Student: This site on a glutaredoxin domain-containing protein from Armatimonadota mixes greasy side chains with charged ones across a helix, a loop and several strands. How can a nanobody cover the former while leaving the latter with water or a polar partner?

The target sequence: MKILVYSTDWCSDCVRSKRLLKREGLVFQEIDIEEVPHSEDEMKVLNGGSRKIPTILIESESGRDILIEPSDPDLKSALNRHRTNG

The starting nanobody: EVQLVESGGGLVQPGGSLRLSCAASGRSLSSDSGGWYRQAPGKGRELVAGISSVGDRTGYADSVKGRFTISRDNAKNTLYLQMNSLRPEDTAVYYCAFLDVVFRGGLWEPYMYWGQGTLVTVSS

Tutor: Take each candidate against the working design, the best so far. All replacements are in the binder. Every structure and effect on binding here comes from computation, not experiment.

Student: First come V to G at position 101 and M to L at position 112, both in CDR3. The valine contacts target L46, L57 and R64; the methionine lies against target D41, E42 and V45.

Tutor: Predicted binding is reduced. No reliable pose emerges, so lost hydrophobic packing is only a possible explanation.

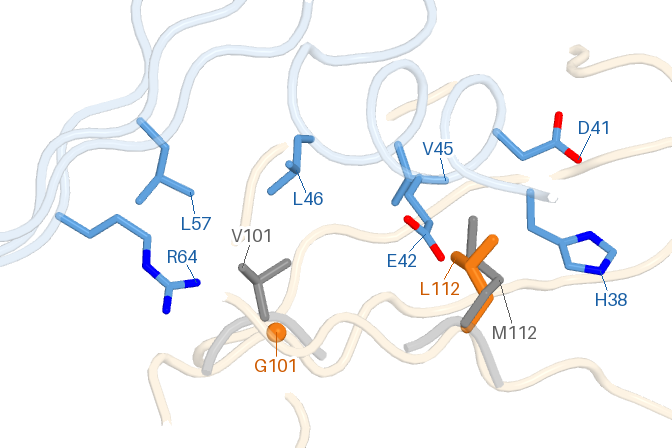
V to G at position 101 and M to L at position 112 near target V45 and L46, with old side chains gray, new ones orange and target residues blue. Throughout, dashed lines are the polar contacts of just the one model drawn; the description keeps to bonds found in a majority of the models.

Student: What about F to W at position 103 and W to F at position 108? In CDR3, F103 touches target K2, while W108 covers target K2, I3, L4, Q29, L57 and E59.

Tutor: The modelled interface improves, and both are kept. W103 still meets target K2. F108 retains most of the strand contacts, despite losing a hydrogen bond to the target's I3 backbone, and binder L107 gains target Q29. The smaller ring may fit better, but neither replacement is isolated.

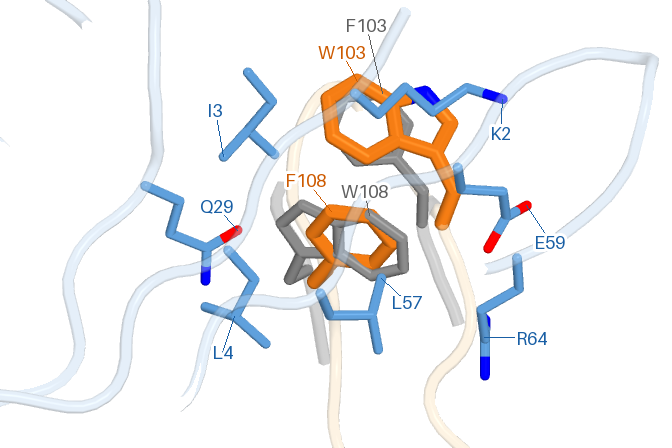
F to W at position 103 and W to F at position 108, with target K2, L4 and L57.

Student: Next are G to Q at position 50, G to H at position 59 and L to Y at position 99. In CDR2, G50 grazes target G48 and G49, and G59 forms a backbone hydrogen bond with that G48. L99, in CDR3, covers target E42, V45 and L46.

Tutor: A large predicted loss follows, without a dependable pose. Side chains replacing those glycines may obstruct the close backbone approach, though the tyrosine could also contribute.

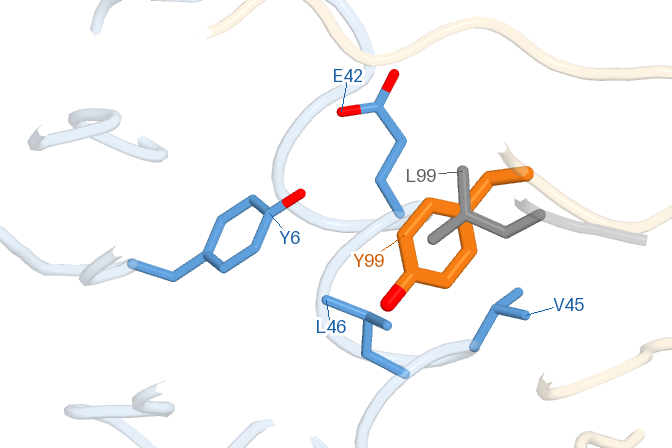
L to Y at position 99, overlaid on the earlier pose beside target Y6, E42, V45 and L46.

Student: And S to Y at position 52 with R to Y at position 57? These CDR2 residues respectively brush target G48 and rest against target I68.

Tutor: The pair is predicted to destabilize the complex. Both tyrosines reach target N47 and G48, and Y52 takes over the I68 contact. Added contact need not help; perhaps this polar patch offers rings little hydrophobic surface.

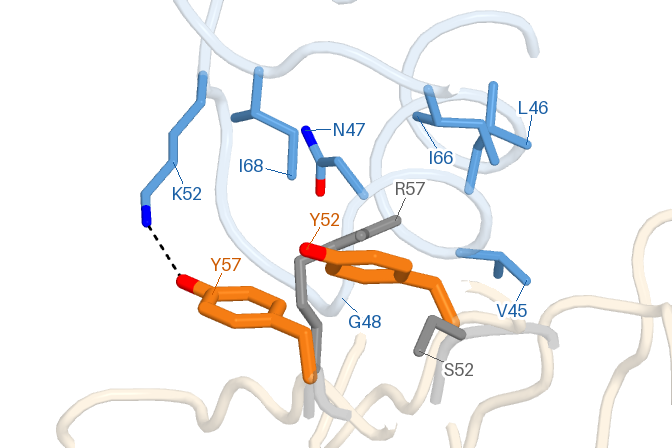
S to Y at position 52 and R to Y at position 57, with target N47, G48 and I68.

Student: From the same serine and arginine, consider S to T at position 52 and R to E at position 57, plus F to L at position 108, whose ring covers the target strands.

Tutor: Predicted binding falls sharply. The binder cannot be placed reliably; losing the broad ring or reversing the charge at 57 could be responsible.

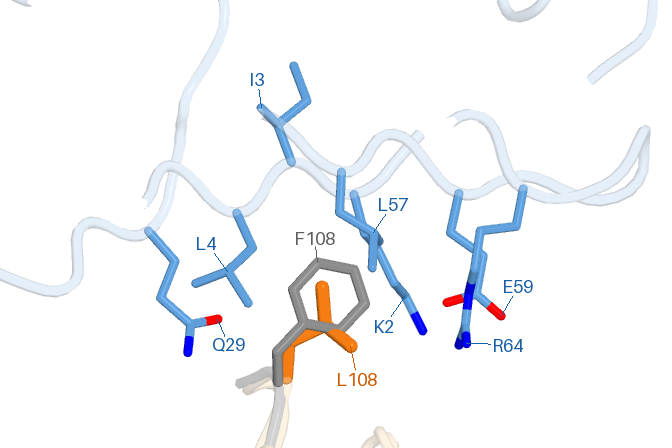
F to L at position 108, with target K2, L4, L57 and E59.

Student: How about S to D at position 52 and V to I at position 101? The serine skims target G48; the valine now touches target L57 and hydrogen-bonds through its backbone to target R64.

Tutor: This is a predicted gain and becomes the working design. I101 keeps those contacts and adds target L46, plausibly filling space with its extra carbon. D52 has no steady partner. Binder R45 gains a salt bridge to target D41, while binder S33 loses its hydrogen bonds to the helix backbone, so the cause is uncertain.

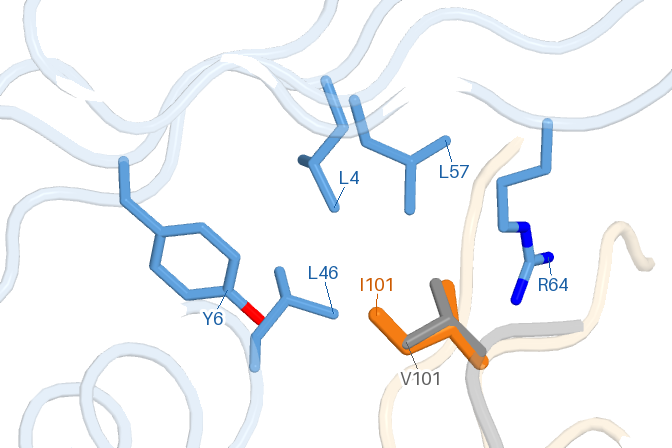
V to I at position 101, with target L46, L57 and R64.

Student: Take G to M at position 34, in CDR1, and L to Q at position 107, in CDR3. The glycine hardly reaches target V45; the leucine leans on target Q29.

Tutor: The modelled interface deteriorates. M34 adds no packing and Q107 only grazes Q29. The salt bridge to target D41 disappears, as does binder P110's contact with target I31, suggesting a wider shift.

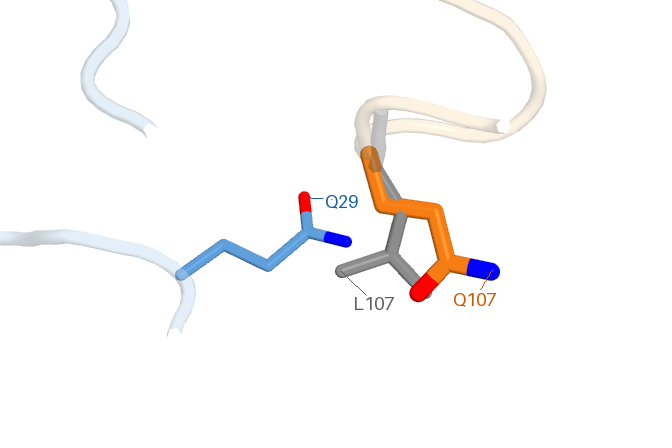
L to Q at position 107, beside target Q29.

Student: What of R to G at position 104 and M to I at position 112? The CDR3 arginine has no regular partner; the methionine spans target D41, E42 and V45.

Tutor: Together they are predicted to be harmful. I112 loses target V45, but glycine might also loosen the loop, so isoleucine need not be the cause.

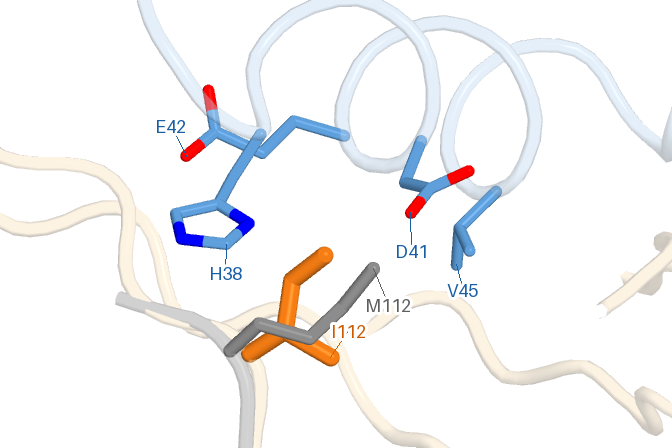
M to I at position 112, with target D41, E42 and V45.

Student: Now G to S at position 34, near target V45, and L to P at position 107, where leucine meets target Q29?

Tutor: The predicted loss is large, and no trustworthy pose results. Proline restricts the backbone and could distort the loop carrying binder F108; the serine may matter too.

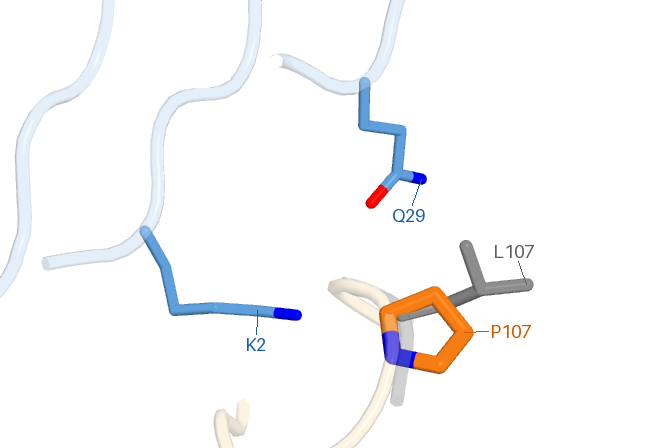
L to P at position 107, with target K2 and Q29.

Student: Consider S to G at position 33, G to E at position 55 and V to R at position 102, one in each CDR. Only the serine has a steady contact, with target V45.

Tutor: Predicted binding is improved, and all three carry forward. G33 merely brushes V45, and the others remain unengaged. Elsewhere, binder D32 forms a salt bridge with target R64, binder D52 meets target N47, and framework Y37 hydrogen-bonds to target D41's side chain instead of its backbone. Binder R45 loses its bridge, and I101 leaves target L57. The benefit seems indirect, perhaps from the loops resettling.

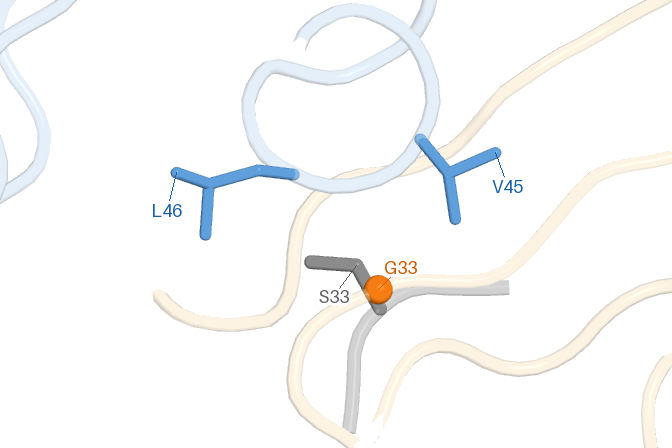
S to G at position 33, with target V45 and L46.

Student: What happens with G to M at position 34 and E to I at position 109? The glycine skims target V45; the CDR3 glutamate holds no lasting contact.

Tutor: They are predicted to destabilize the complex. Neither gains a real partner, and although binder I101 picks up target L4 and R64, F108 loses packing against target Q29 and M112 against target E42. Bulk at 34 may displace neighboring loops.

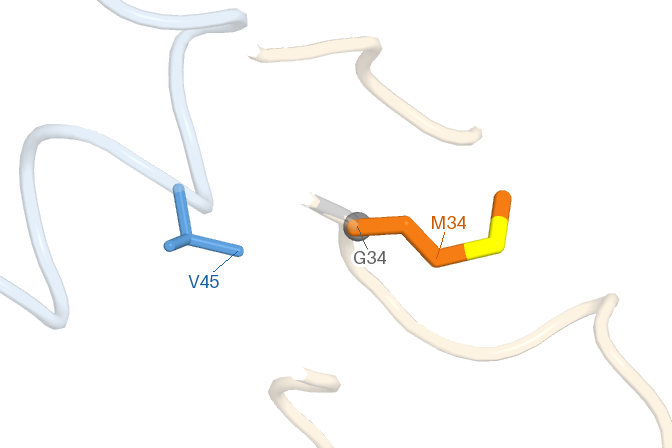
G to M at position 34, beside target V45.

Student: And on this working design, G to M at position 34 with L to Q at position 107, still beside target V45 and Q29 respectively?

Tutor: Here the modelled interface deteriorates greatly. Both new residues only graze those partners, while binder I101 regains a backbone hydrogen bond to target R64. These contacts do not explain so large a loss.

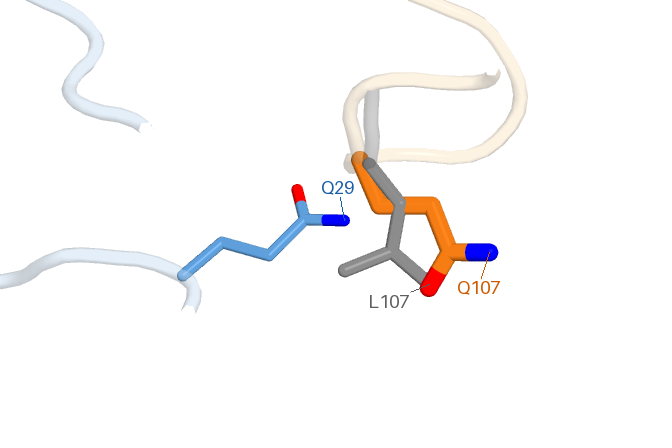
L to Q at position 107, next to target Q29.

Student: Suppose L to Q at position 107 comes with L to F at position 29 and M to I at position 112. Binder L29, in CDR1, has no steady contact; L107 meets target Q29, and M112 target E42 and V45.

Tutor: Predicted binding is essentially unchanged, so the working design stays. F29 is unengaged, Q107 grazes target Q29, and I112 meets target D41 and E42. Since glutamine is tolerated here, suspicion for its earlier losses shifts toward binder M34.

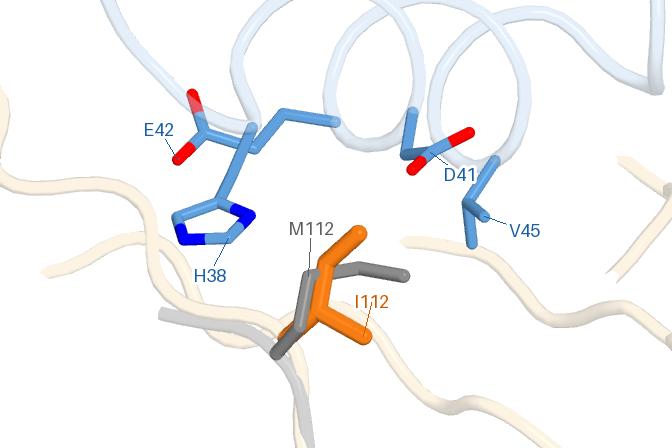
M to I at position 112, near target H38, D41, E42 and V45.

Student: Then D to G at position 56, a CDR2 residue without a steady partner, alongside M to I at position 112, over target E42 and V45?

Tutor: That is predicted to be harmless, though it is not adopted. I112 again trades target V45 for D41, apparently an acceptable exchange.

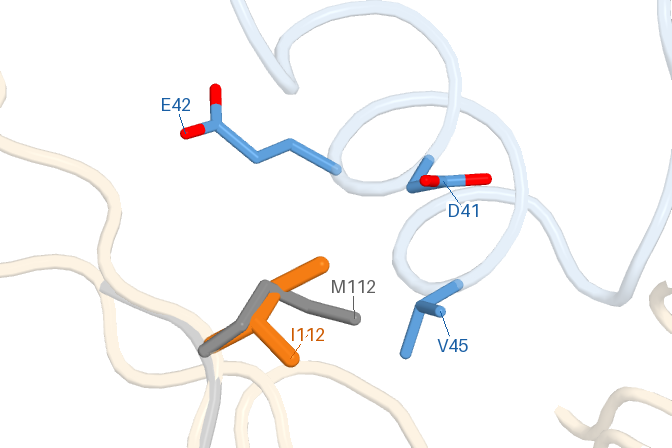
M to I at position 112, beside target D41, E42 and V45.

Student: How do G to L at position 33 and I to R at position 101 fare? The glycine brushes target V45, and the isoleucine rests on target L46.

Tutor: They are predicted to be very harmful. With no credible pose, I can only infer that arginine's charge suits neither that greasy patch nor nearby target R64, or that leucine crowds the helix.

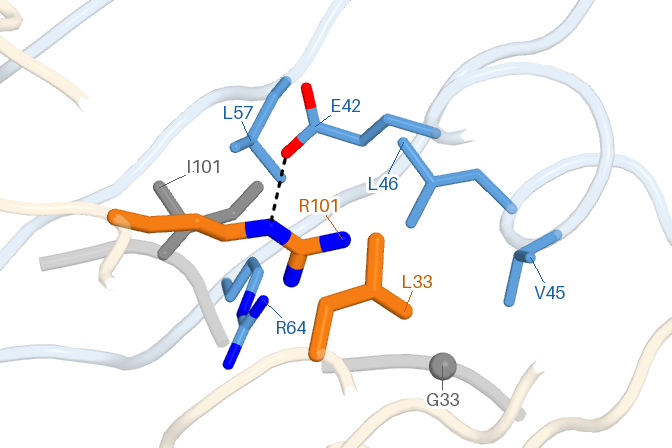
G to L at position 33 and I to R at position 101, with target V45, L46 and R64.

Student: Next, D to I at position 32, G to Y at position 33 and L to F at position 99. The aspartate pairs with target R64, the glycine skims target V45, and the leucine covers target E42, V45 and L46.

Tutor: Predicted binding is greatly reduced. The salt bridge goes, Y33 reaches target L46, R64 and I66, and F99 keeps leucine's partners. CDR2 loses packing against target N47 and I66, so the added rings may wedge it away.

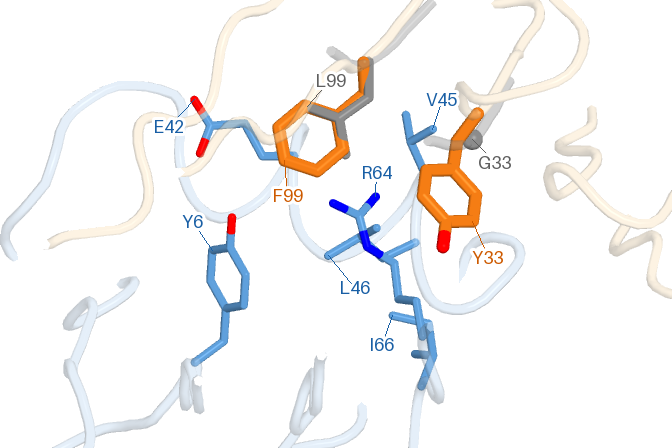
G to Y at position 33 and L to F at position 99, with target V45, L46, R64 and I66.

Student: What about D to N at position 32, the partner of target R64, with M to I at position 112, against target E42 and V45?

Tutor: The modelled interface is about as good as before, and the working design stands. N32 scarcely reaches R64, but binder S31's backbone hydrogen-bonds to it, possibly compensating. I112 meets target D41 and V45, while I101 loses target L46. The salt bridge looks dispensable here.

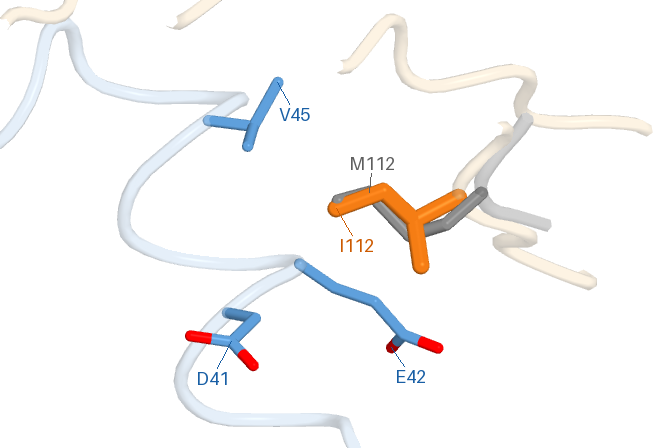
M to I at position 112, alongside target D41, E42 and V45.

Student: And D to R at position 32, S to G at position 53 and L to Y at position 99? The aspartate pairs with target R64, the CDR2 serine grazes target L46, R64 and I66, and the leucine sits on the helix.

Tutor: These are predicted to destabilize the complex strongly. R32 finds no partner, perhaps repelled by target R64, and G53 only brushes target L46. Y99 keeps the helix contacts and hydrogen-bonds to target Y6, yet I101 moves from target L46 to L57 and F108 loses packing against target Q29. The ring may disturb its neighbors.

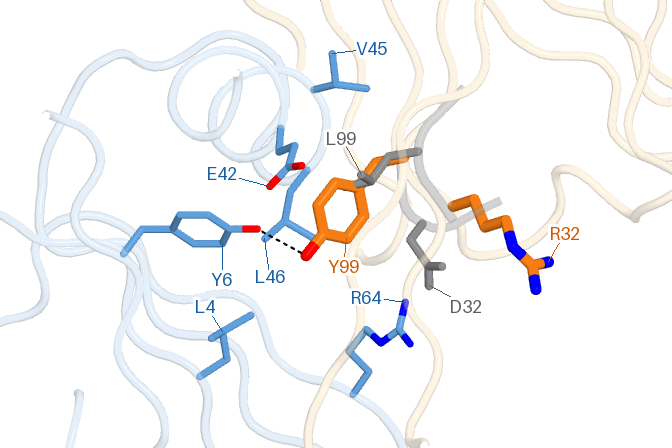
D to R at position 32 and L to Y at position 99, with target Y6, L46 and R64.

Student: Which design comes out best overall?

Tutor: The working design carrying G33, D52, E55, I101, R102, W103 and F108. Its predicted binding is far better than the starting nanobody's, and its interface is modelled with confidence.

Its sequence: EVQLVESGGGLVQPGGSLRLSCAASGRSLSSDGGGWYRQAPGKGRELVAGIDSVEDRTGYADSVKGRFTISRDNAKNTLYLQMNSLRPEDTAVYYCAFLDIRWRGGLFEPYMYWGQGTLVTVSS

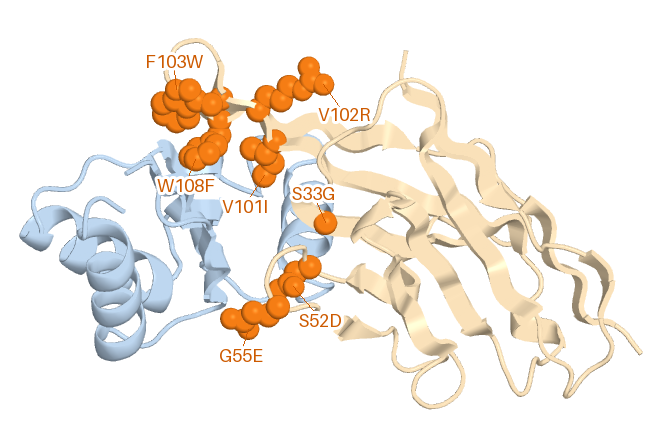
The whole final complex, with the target pale blue, the binder pale orange and side chains that differ from the start as orange spheres.

Student: So what does this target want from a binder?

Tutor: The predictions favor aromatic packing on the strands: binder F108 over target L4 and L57, with W103 against target K2. Along the helix around target V45 and L46, they favor medium-sized hydrophobic side chains: leucine at binder position 99, isoleucine at 101, and methionine or isoleucine at 112.

Polar contacts surround this core. Binder Y37 bonds to target D41, binder G59 and R57 to the backbones of target G48 and I66, and binder D32 to target R64, though asparagine is tolerated there.

The predictions also favor keeping binder positions 33, 34, 50 and 59 small, and avoiding rings at 52, 57 and 99, arginine at 32 or 101, and proline at 107. Because the replacements come in groups, each single-position preference remains an inference.